Scientist: A lysine on a strand of this bacterial PaaI family thioesterase offers an antibody both a long side chain to lean on and a hydrogen-bonding partner.

The target sequence is: MKKYPFLEELGIEVLYAKDGESELAIDLTKKHTTSWGSMHGGVTMTLLDVCMSRAARSADPEESGAATIEMKVSFFQPGGQIGQRVTAKGRLLHNSGRMFFCEGEIWNGEKLVAKALGTFKLFHSATLSKS

The starting antibody Fv is: VH: QVQLVQSGAEVKKPGASVKVSCKASGYIFEFYYINWMRQAPGQGLEWMGWILAIGGFTKYADKFQGRVTFTLDTSISTAYMELSRLRSDDTAVYYCARSLFSPGPFDYWGQGTLVTVSS VL: DVVMTQSPLSLPVTLGQPASISCRSSQSLLRGRGDTYLHWYLQKPGQSPQLLIYKASNRFSGVPDRFSGSGSGTDFTLKISRVEAEDVGVYYCMQTLHSPHTFGQGTKLEIK

How does the antibody meet that lysine?

Colleague: Every structure here is a prediction, and every outcome is inferred from those structures without any measurement. Numbering each chain sequentially, rather than by an antibody scheme, the lysine is target K115. Heavy-chain F31, L100 and F101 gather around it. Heavy-chain CDR-H2 covers target H94, F101 and L117, while the light chain forms salt bridges with target E21 and K89.

Scientist: What happens with heavy-chain I54L and L100G together?

Colleague: Heavy-chain I54, in CDR-H2, rests against target K72 and L117. Heavy-chain L100, in CDR-H3, touches target L112 and K115 and makes a backbone hydrogen bond to the lysine. The mutant is far inferior by the score, so the start remains the incumbent, the design to beat. No reliable bound arrangement emerges. Glycine may empty a packing site and loosen the loop, but the two swaps cannot be judged separately.

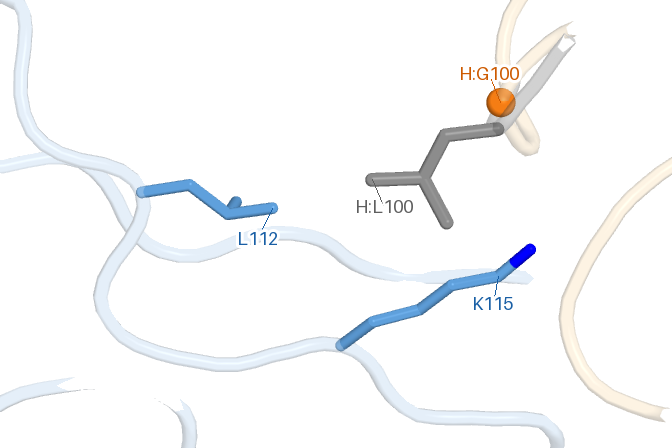
Heavy-chain L100G is laid onto the earlier pose near target L112 and K115, with the old side chain gray, the new residue orange and target residues blue. Only one of the repeated predictions is pictured each time, with dashes for its possible hydrogen bonds; the description keeps to bonds found in a majority of the models.

Scientist: And heavy-chain P103R?

Colleague: That CDR-H3 proline lies against target R91. By the score the mutant is superior, and it becomes the incumbent. The arginine keeps that contact, despite their like charges, and forms a salt bridge with target E21. Elsewhere, heavy-chain L100 now reaches target F76. The salt bridge may help, though so might freeing the loop from proline's constraint.

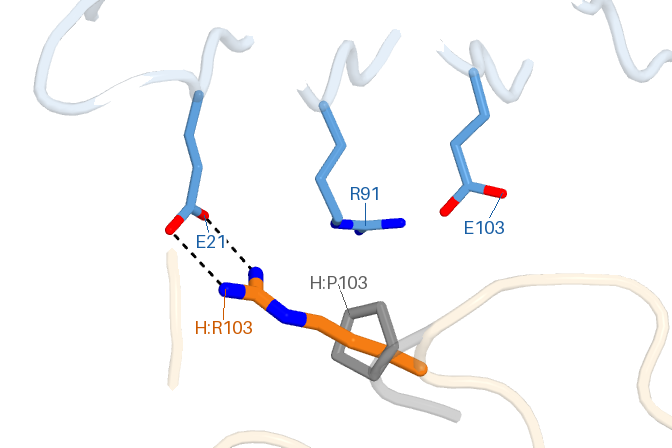
Heavy-chain P103R is shown with target E21, R91 and E103.

Scientist: What about heavy-chain F101H, in the same loop?

Colleague: The phenylalanine lies across target E103, E105, L112 and K115. Histidine there is far inferior by the score, and the incumbent stays. The antibody can no longer be placed with confidence. Even charged target residues have nonpolar stretches in their side chains, and I suspect a polar ring covers these poorly.

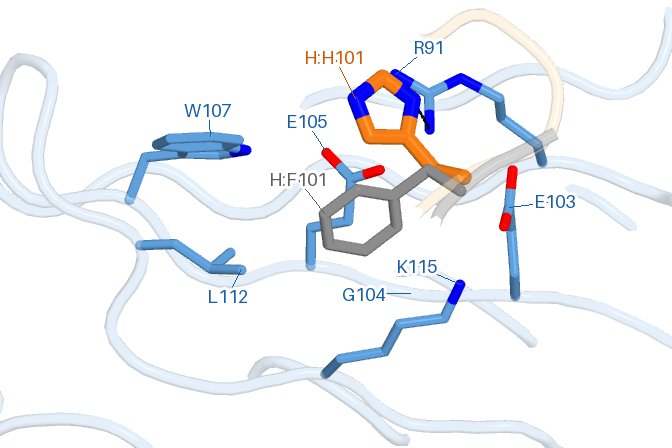
Heavy-chain F101H is shown among target R91, E103, E105, W107, L112 and K115.

Scientist: Suppose the swap is heavy-chain F101L, paired with light-chain H101F.

Colleague: The heavy-chain phenylalanine has the contacts just described, while light-chain H101, in CDR-L3, has no lasting contact with the target. This pair is about level by the score and is not carried forward. Leucine still touches target E103 and E105, though not L112 or K115, and the new light-chain ring finds no steady partner. Nonpolar character may matter more than aromaticity at heavy-chain 101, although the second swap clouds the comparison.

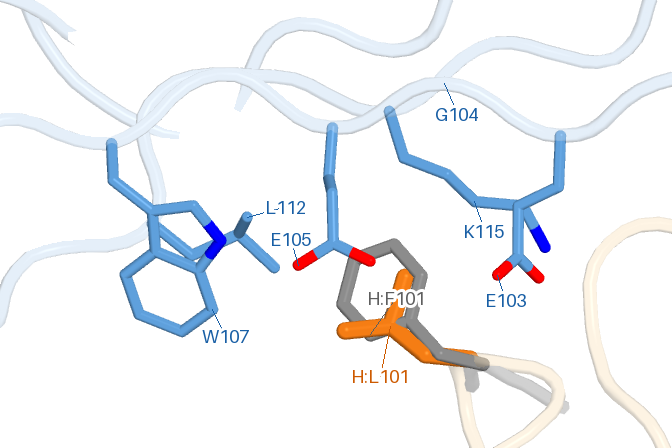
Heavy-chain F101L appears with target E103, E105, W107, L112 and K115.

Scientist: How does heavy-chain S102T fare?

Colleague: This CDR-H3 serine hydrogen-bonds to target E103 through both backbone and side chain. The score barely separates mutant from incumbent, so serine stays. Threonine preserves those bonds, presses against target E103 and adds a hydrogen bond to target R91. The added contacts bring no evident benefit.

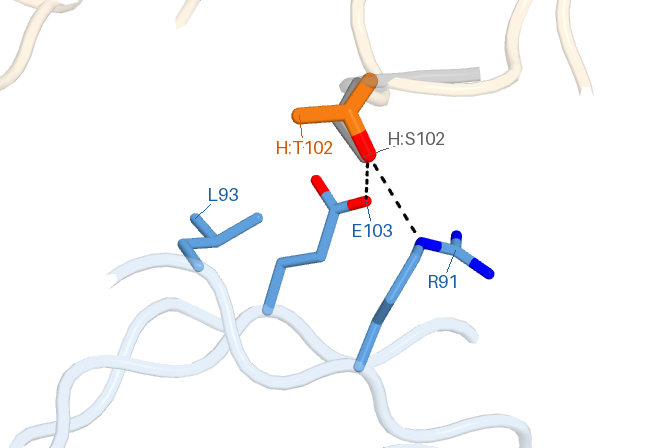
Heavy-chain S102T is drawn beside target R91, L93 and E103.

Scientist: What if the neighboring charge is reversed, with heavy-chain R103E?

Colleague: The arginine pairs with target E21 and lies along target R91. The reversal is inferior by the score and is dropped. Glutamate forms its own salt bridge with target R91, but gives up the one to target E21 and sits near the negative target E103. Repulsion in this acidic neighborhood plausibly outweighs the new attraction.

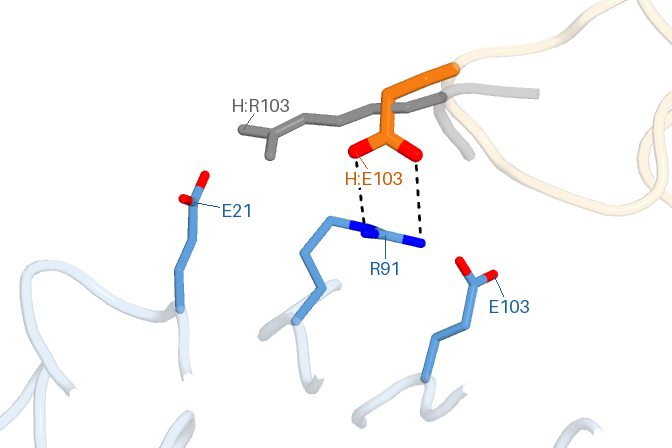
Heavy-chain R103E is shown with target E21, R91 and E103.

Scientist: Take heavy-chain L52V with S102Y.

Colleague: Heavy-chain L52, in CDR-H2, contacts target L117, and the serine bonds to target E103. By the score this mutant is inferior, leaving the incumbent in place. Valine only grazes target L117. Tyrosine reaches target L93 and keeps the backbone bond, but loses the side-chain bond. Light-chain R33 also loses a backbone hydrogen bond to target E23. The bulky ring may shift the fit, but either swap could be responsible.

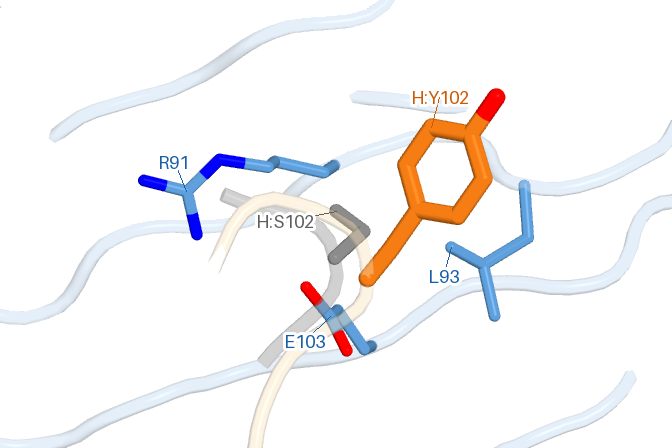
Heavy-chain S102Y appears beside target R91, L93 and E103.

Scientist: And heavy-chain F57Q with light-chain D35E?

Colleague: The CDR-H2 phenylalanine covers target H94 and F101, and the CDR-L1 aspartate sits against target K89 in a salt bridge. Together the swaps are far inferior by the score, and neither is kept. There is no trustworthy pose to inspect. Glutamine may be too polar for that aromatic patch, or the longer glutamate may misplace its charge.

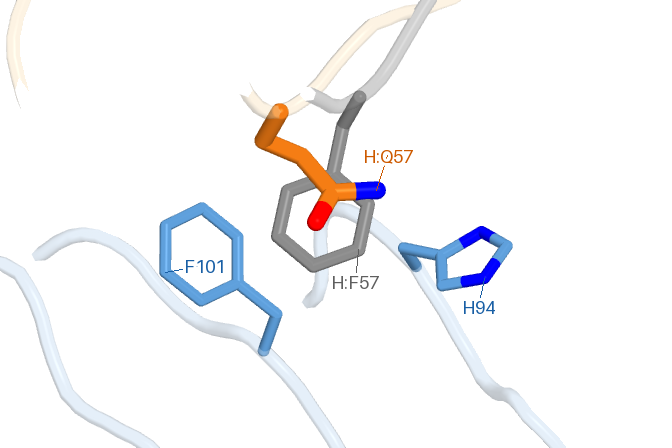
Heavy-chain F57Q is drawn with target H94 and F101.

Scientist: What does heavy-chain R103V do?

Colleague: It replaces the arginine that bridges to target E21 and touches target R91. The result is roughly a tie by the score, so arginine remains. Valine simply rests against target R91, which suggests that the salt bridge is dispensable. Arginine's advantage over proline may therefore owe more to backbone freedom than to charge.

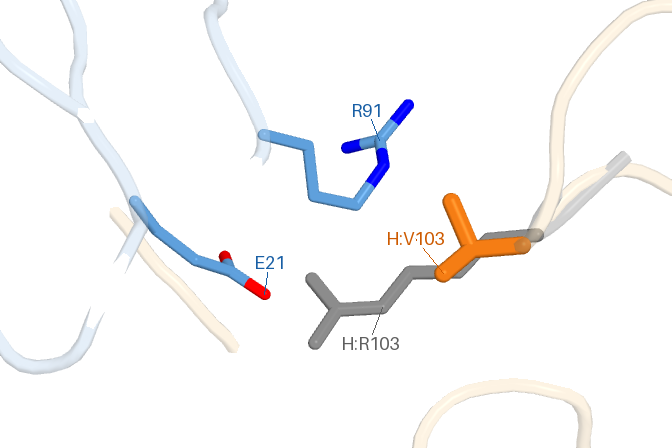
Heavy-chain R103V is shown near target E21 and R91.

Scientist: How about heavy-chain S102L?

Colleague: The serine, again, has backbone and side-chain bonds to target E103. This mutant is comparable to the incumbent by the score and does not replace it. Leucine keeps the backbone bond and trades the other for contact with target R91 and L93. The hydroxyl appears replaceable, perhaps because the new packing compensates.

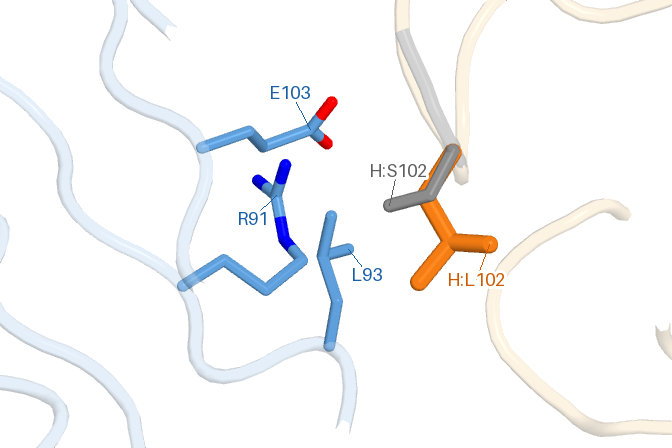
Heavy-chain S102L appears with target R91, L93 and E103.

Scientist: Over in CDR-H1, what about heavy-chain F31I?

Colleague: In the incumbent, that ring lies along target K72, V73 and S74, and the residue makes a backbone hydrogen bond to target K115. Isoleucine is superior by the score, giving a new incumbent. It retains the bond and settles against target F76 and K115. A smaller, branched side chain may fit more easily beside the lysine.

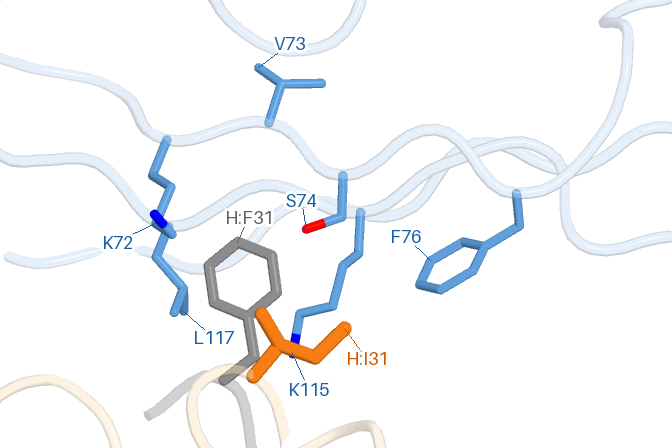
Heavy-chain F31I is shown with target K72, V73, S74, F76, K115 and L117.

Scientist: What comes of combining heavy-chain L52V and F57L?

Colleague: Heavy-chain L52 touches target F101 and L117 at this stage, and heavy-chain F57 touches target H94 and F101. By the score the pair is superior, and both swaps are carried forward. Valine hardly reaches target L117, but the new leucine adds target L93 to the ring's former partners, and heavy-chain I54 gains contact with target G118. Smaller side chains may let CDR-H2 seat more closely. Neither swap is isolated, and L52V also appears in an inferior mutant, so its own effect is unclear.

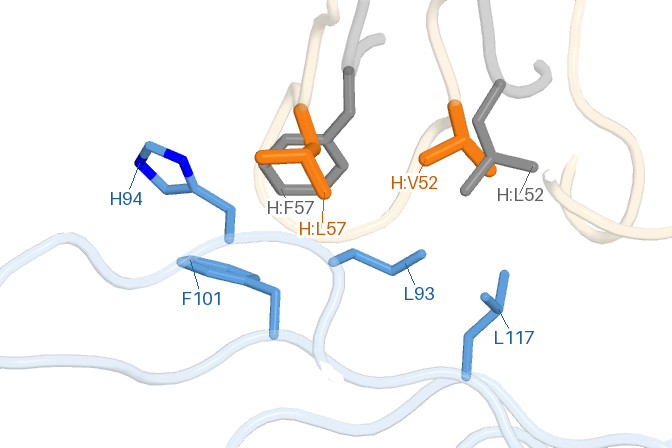
Heavy-chain F57L and L52V are drawn with target L93, H94, F101 and L117.

Scientist: And heavy-chain L57F together with L100E?

Colleague: Heavy-chain L57 covers target L93, H94 and F101. Heavy-chain L100 contacts target F76 and K115, with its backbone bond to the lysine. The mutant is inferior by the score, by a wide margin, and the incumbent holds. Its placement is too uncertain to give contacts. Since earlier incumbents accommodate phenylalanine at heavy-chain 57, suspicion falls on the glutamate, whose charge could be costly to bury beside target F76 even with a lysine nearby.

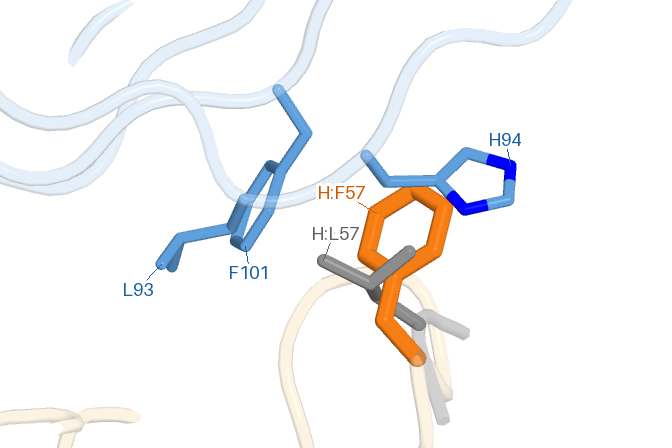
Heavy-chain L57F appears with target L93, H94 and F101.

Scientist: Consider heavy-chain I31N, L100H and R103Q at once.

Colleague: The isoleucine now touches target K72 and F76, the leucine touches target F76 and K115, and each has a backbone bond to that lysine. The arginine meets target E21 and R91. This combination is superior by the score and takes over as incumbent.

Asparagine keeps its backbone bond and adds a hydrogen bond to target S74. Histidine nestles against target F76, L112 and K115 and hydrogen-bonds to the lysine. Glutamine gives up the salt bridge but hydrogen-bonds to target R91. Heavy-chain Y32 also comes against target K115. Uncharged polar groups may suit this mixed surface, though no single swap can take the credit.

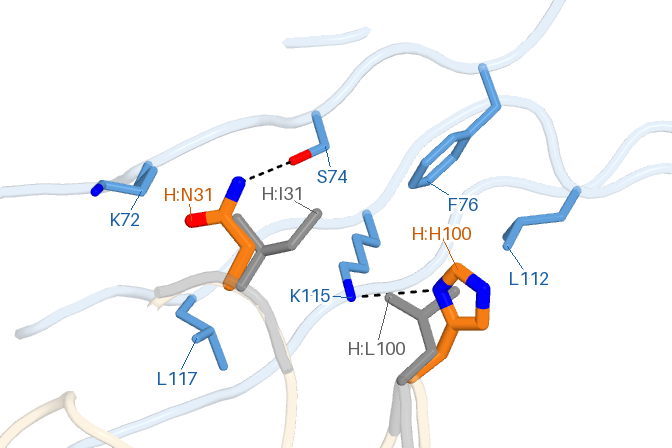
Heavy-chain I31N and L100H are shown with target K72, S74, F76, L112, K115 and L117.

Scientist: What about heavy-chain N31T with Q103R?

Colleague: The asparagine touches target K72 and bonds to target S74 and K115, while the glutamine lies against target R91 and bonds to it. Judged by the score, the mutant is superior and becomes the incumbent. Threonine keeps only the backbone bond to target K115, and arginine regains the salt bridge to target E21. The contacts do not fully explain the gain: threonine touches less, and the valine mutant suggests that this bridge adds little.

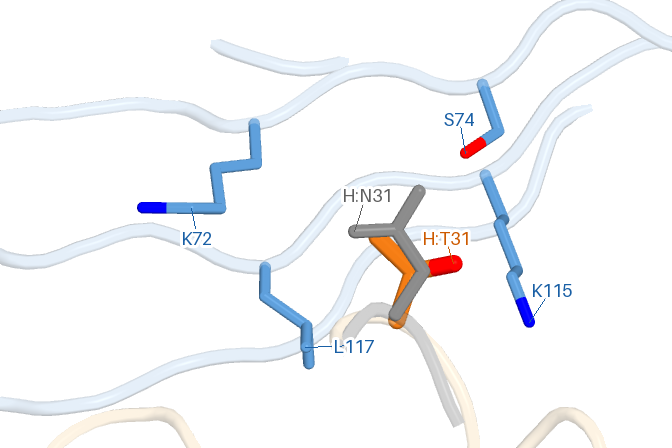
Heavy-chain N31T is drawn with target K72, S74, K115 and L117.

Scientist: Which design ranks highest overall?

Colleague: That incumbent does, with this sequence: VH: QVQLVQSGAEVKKPGASVKVSCKASGYIFETYYINWMRQAPGQGLEWMGWIVAIGGLTKYADKFQGRVTFTLDTSISTAYMELSRLRSDDTAVYYCARSHFSRGPFDYWGQGTLVTVSS VL: DVVMTQSPLSLPVTLGQPASISCRSSQSLLRGRGDTYLHWYLQKPGQSPQLLIYKASNRFSGVPDRFSGSGSGTDFTLKISRVEAEDVGVYYCMQTLHSPHTFGQGTKLEIK

It differs from the start by heavy-chain F31T, L52V, F57L, L100H and P103R, with the light chain unchanged. It is far superior to the start by the score, and its interface is predicted with confidence.

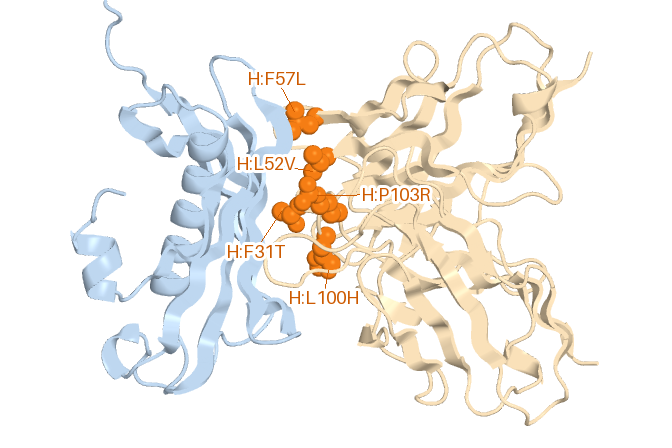
The whole final complex is shown with the target pale blue, the binder pale orange and the side chains that differ from the start as orange spheres.

Scientist: So what does this target want from a binder?

Colleague: The predictions favor backbone hydrogen bonds from heavy-chain 31 and 100 to target K115, and from heavy-chain 102 to target E103, with close packing around them. They favor a compact side chain at heavy-chain 31, histidine or leucine at 100, and a nonpolar phenylalanine or leucine at 101. Serine, threonine and leucine do about equally well at heavy-chain 102. Heavy-chain 103 should lie against target R91, and the top design uses arginine, although valine does comparably in an earlier background.

In CDR-H2, the favored arrangement puts nonpolar heavy-chain I54 and L57 over the patch formed by target L93, H94, F101 and L117, with a small valine at heavy-chain 52. Light-chain R31, D35 and K55 supply opposite charges for target E21, K89 and E110, respectively.

The clearest things to avoid are histidine at heavy-chain 101 and glutamate or proline at heavy-chain 103. The predictions also disfavor mutants carrying glycine or glutamate at heavy-chain 100, glutamine at heavy-chain 57 or tyrosine at heavy-chain 102, though each of those warnings rests on a paired swap.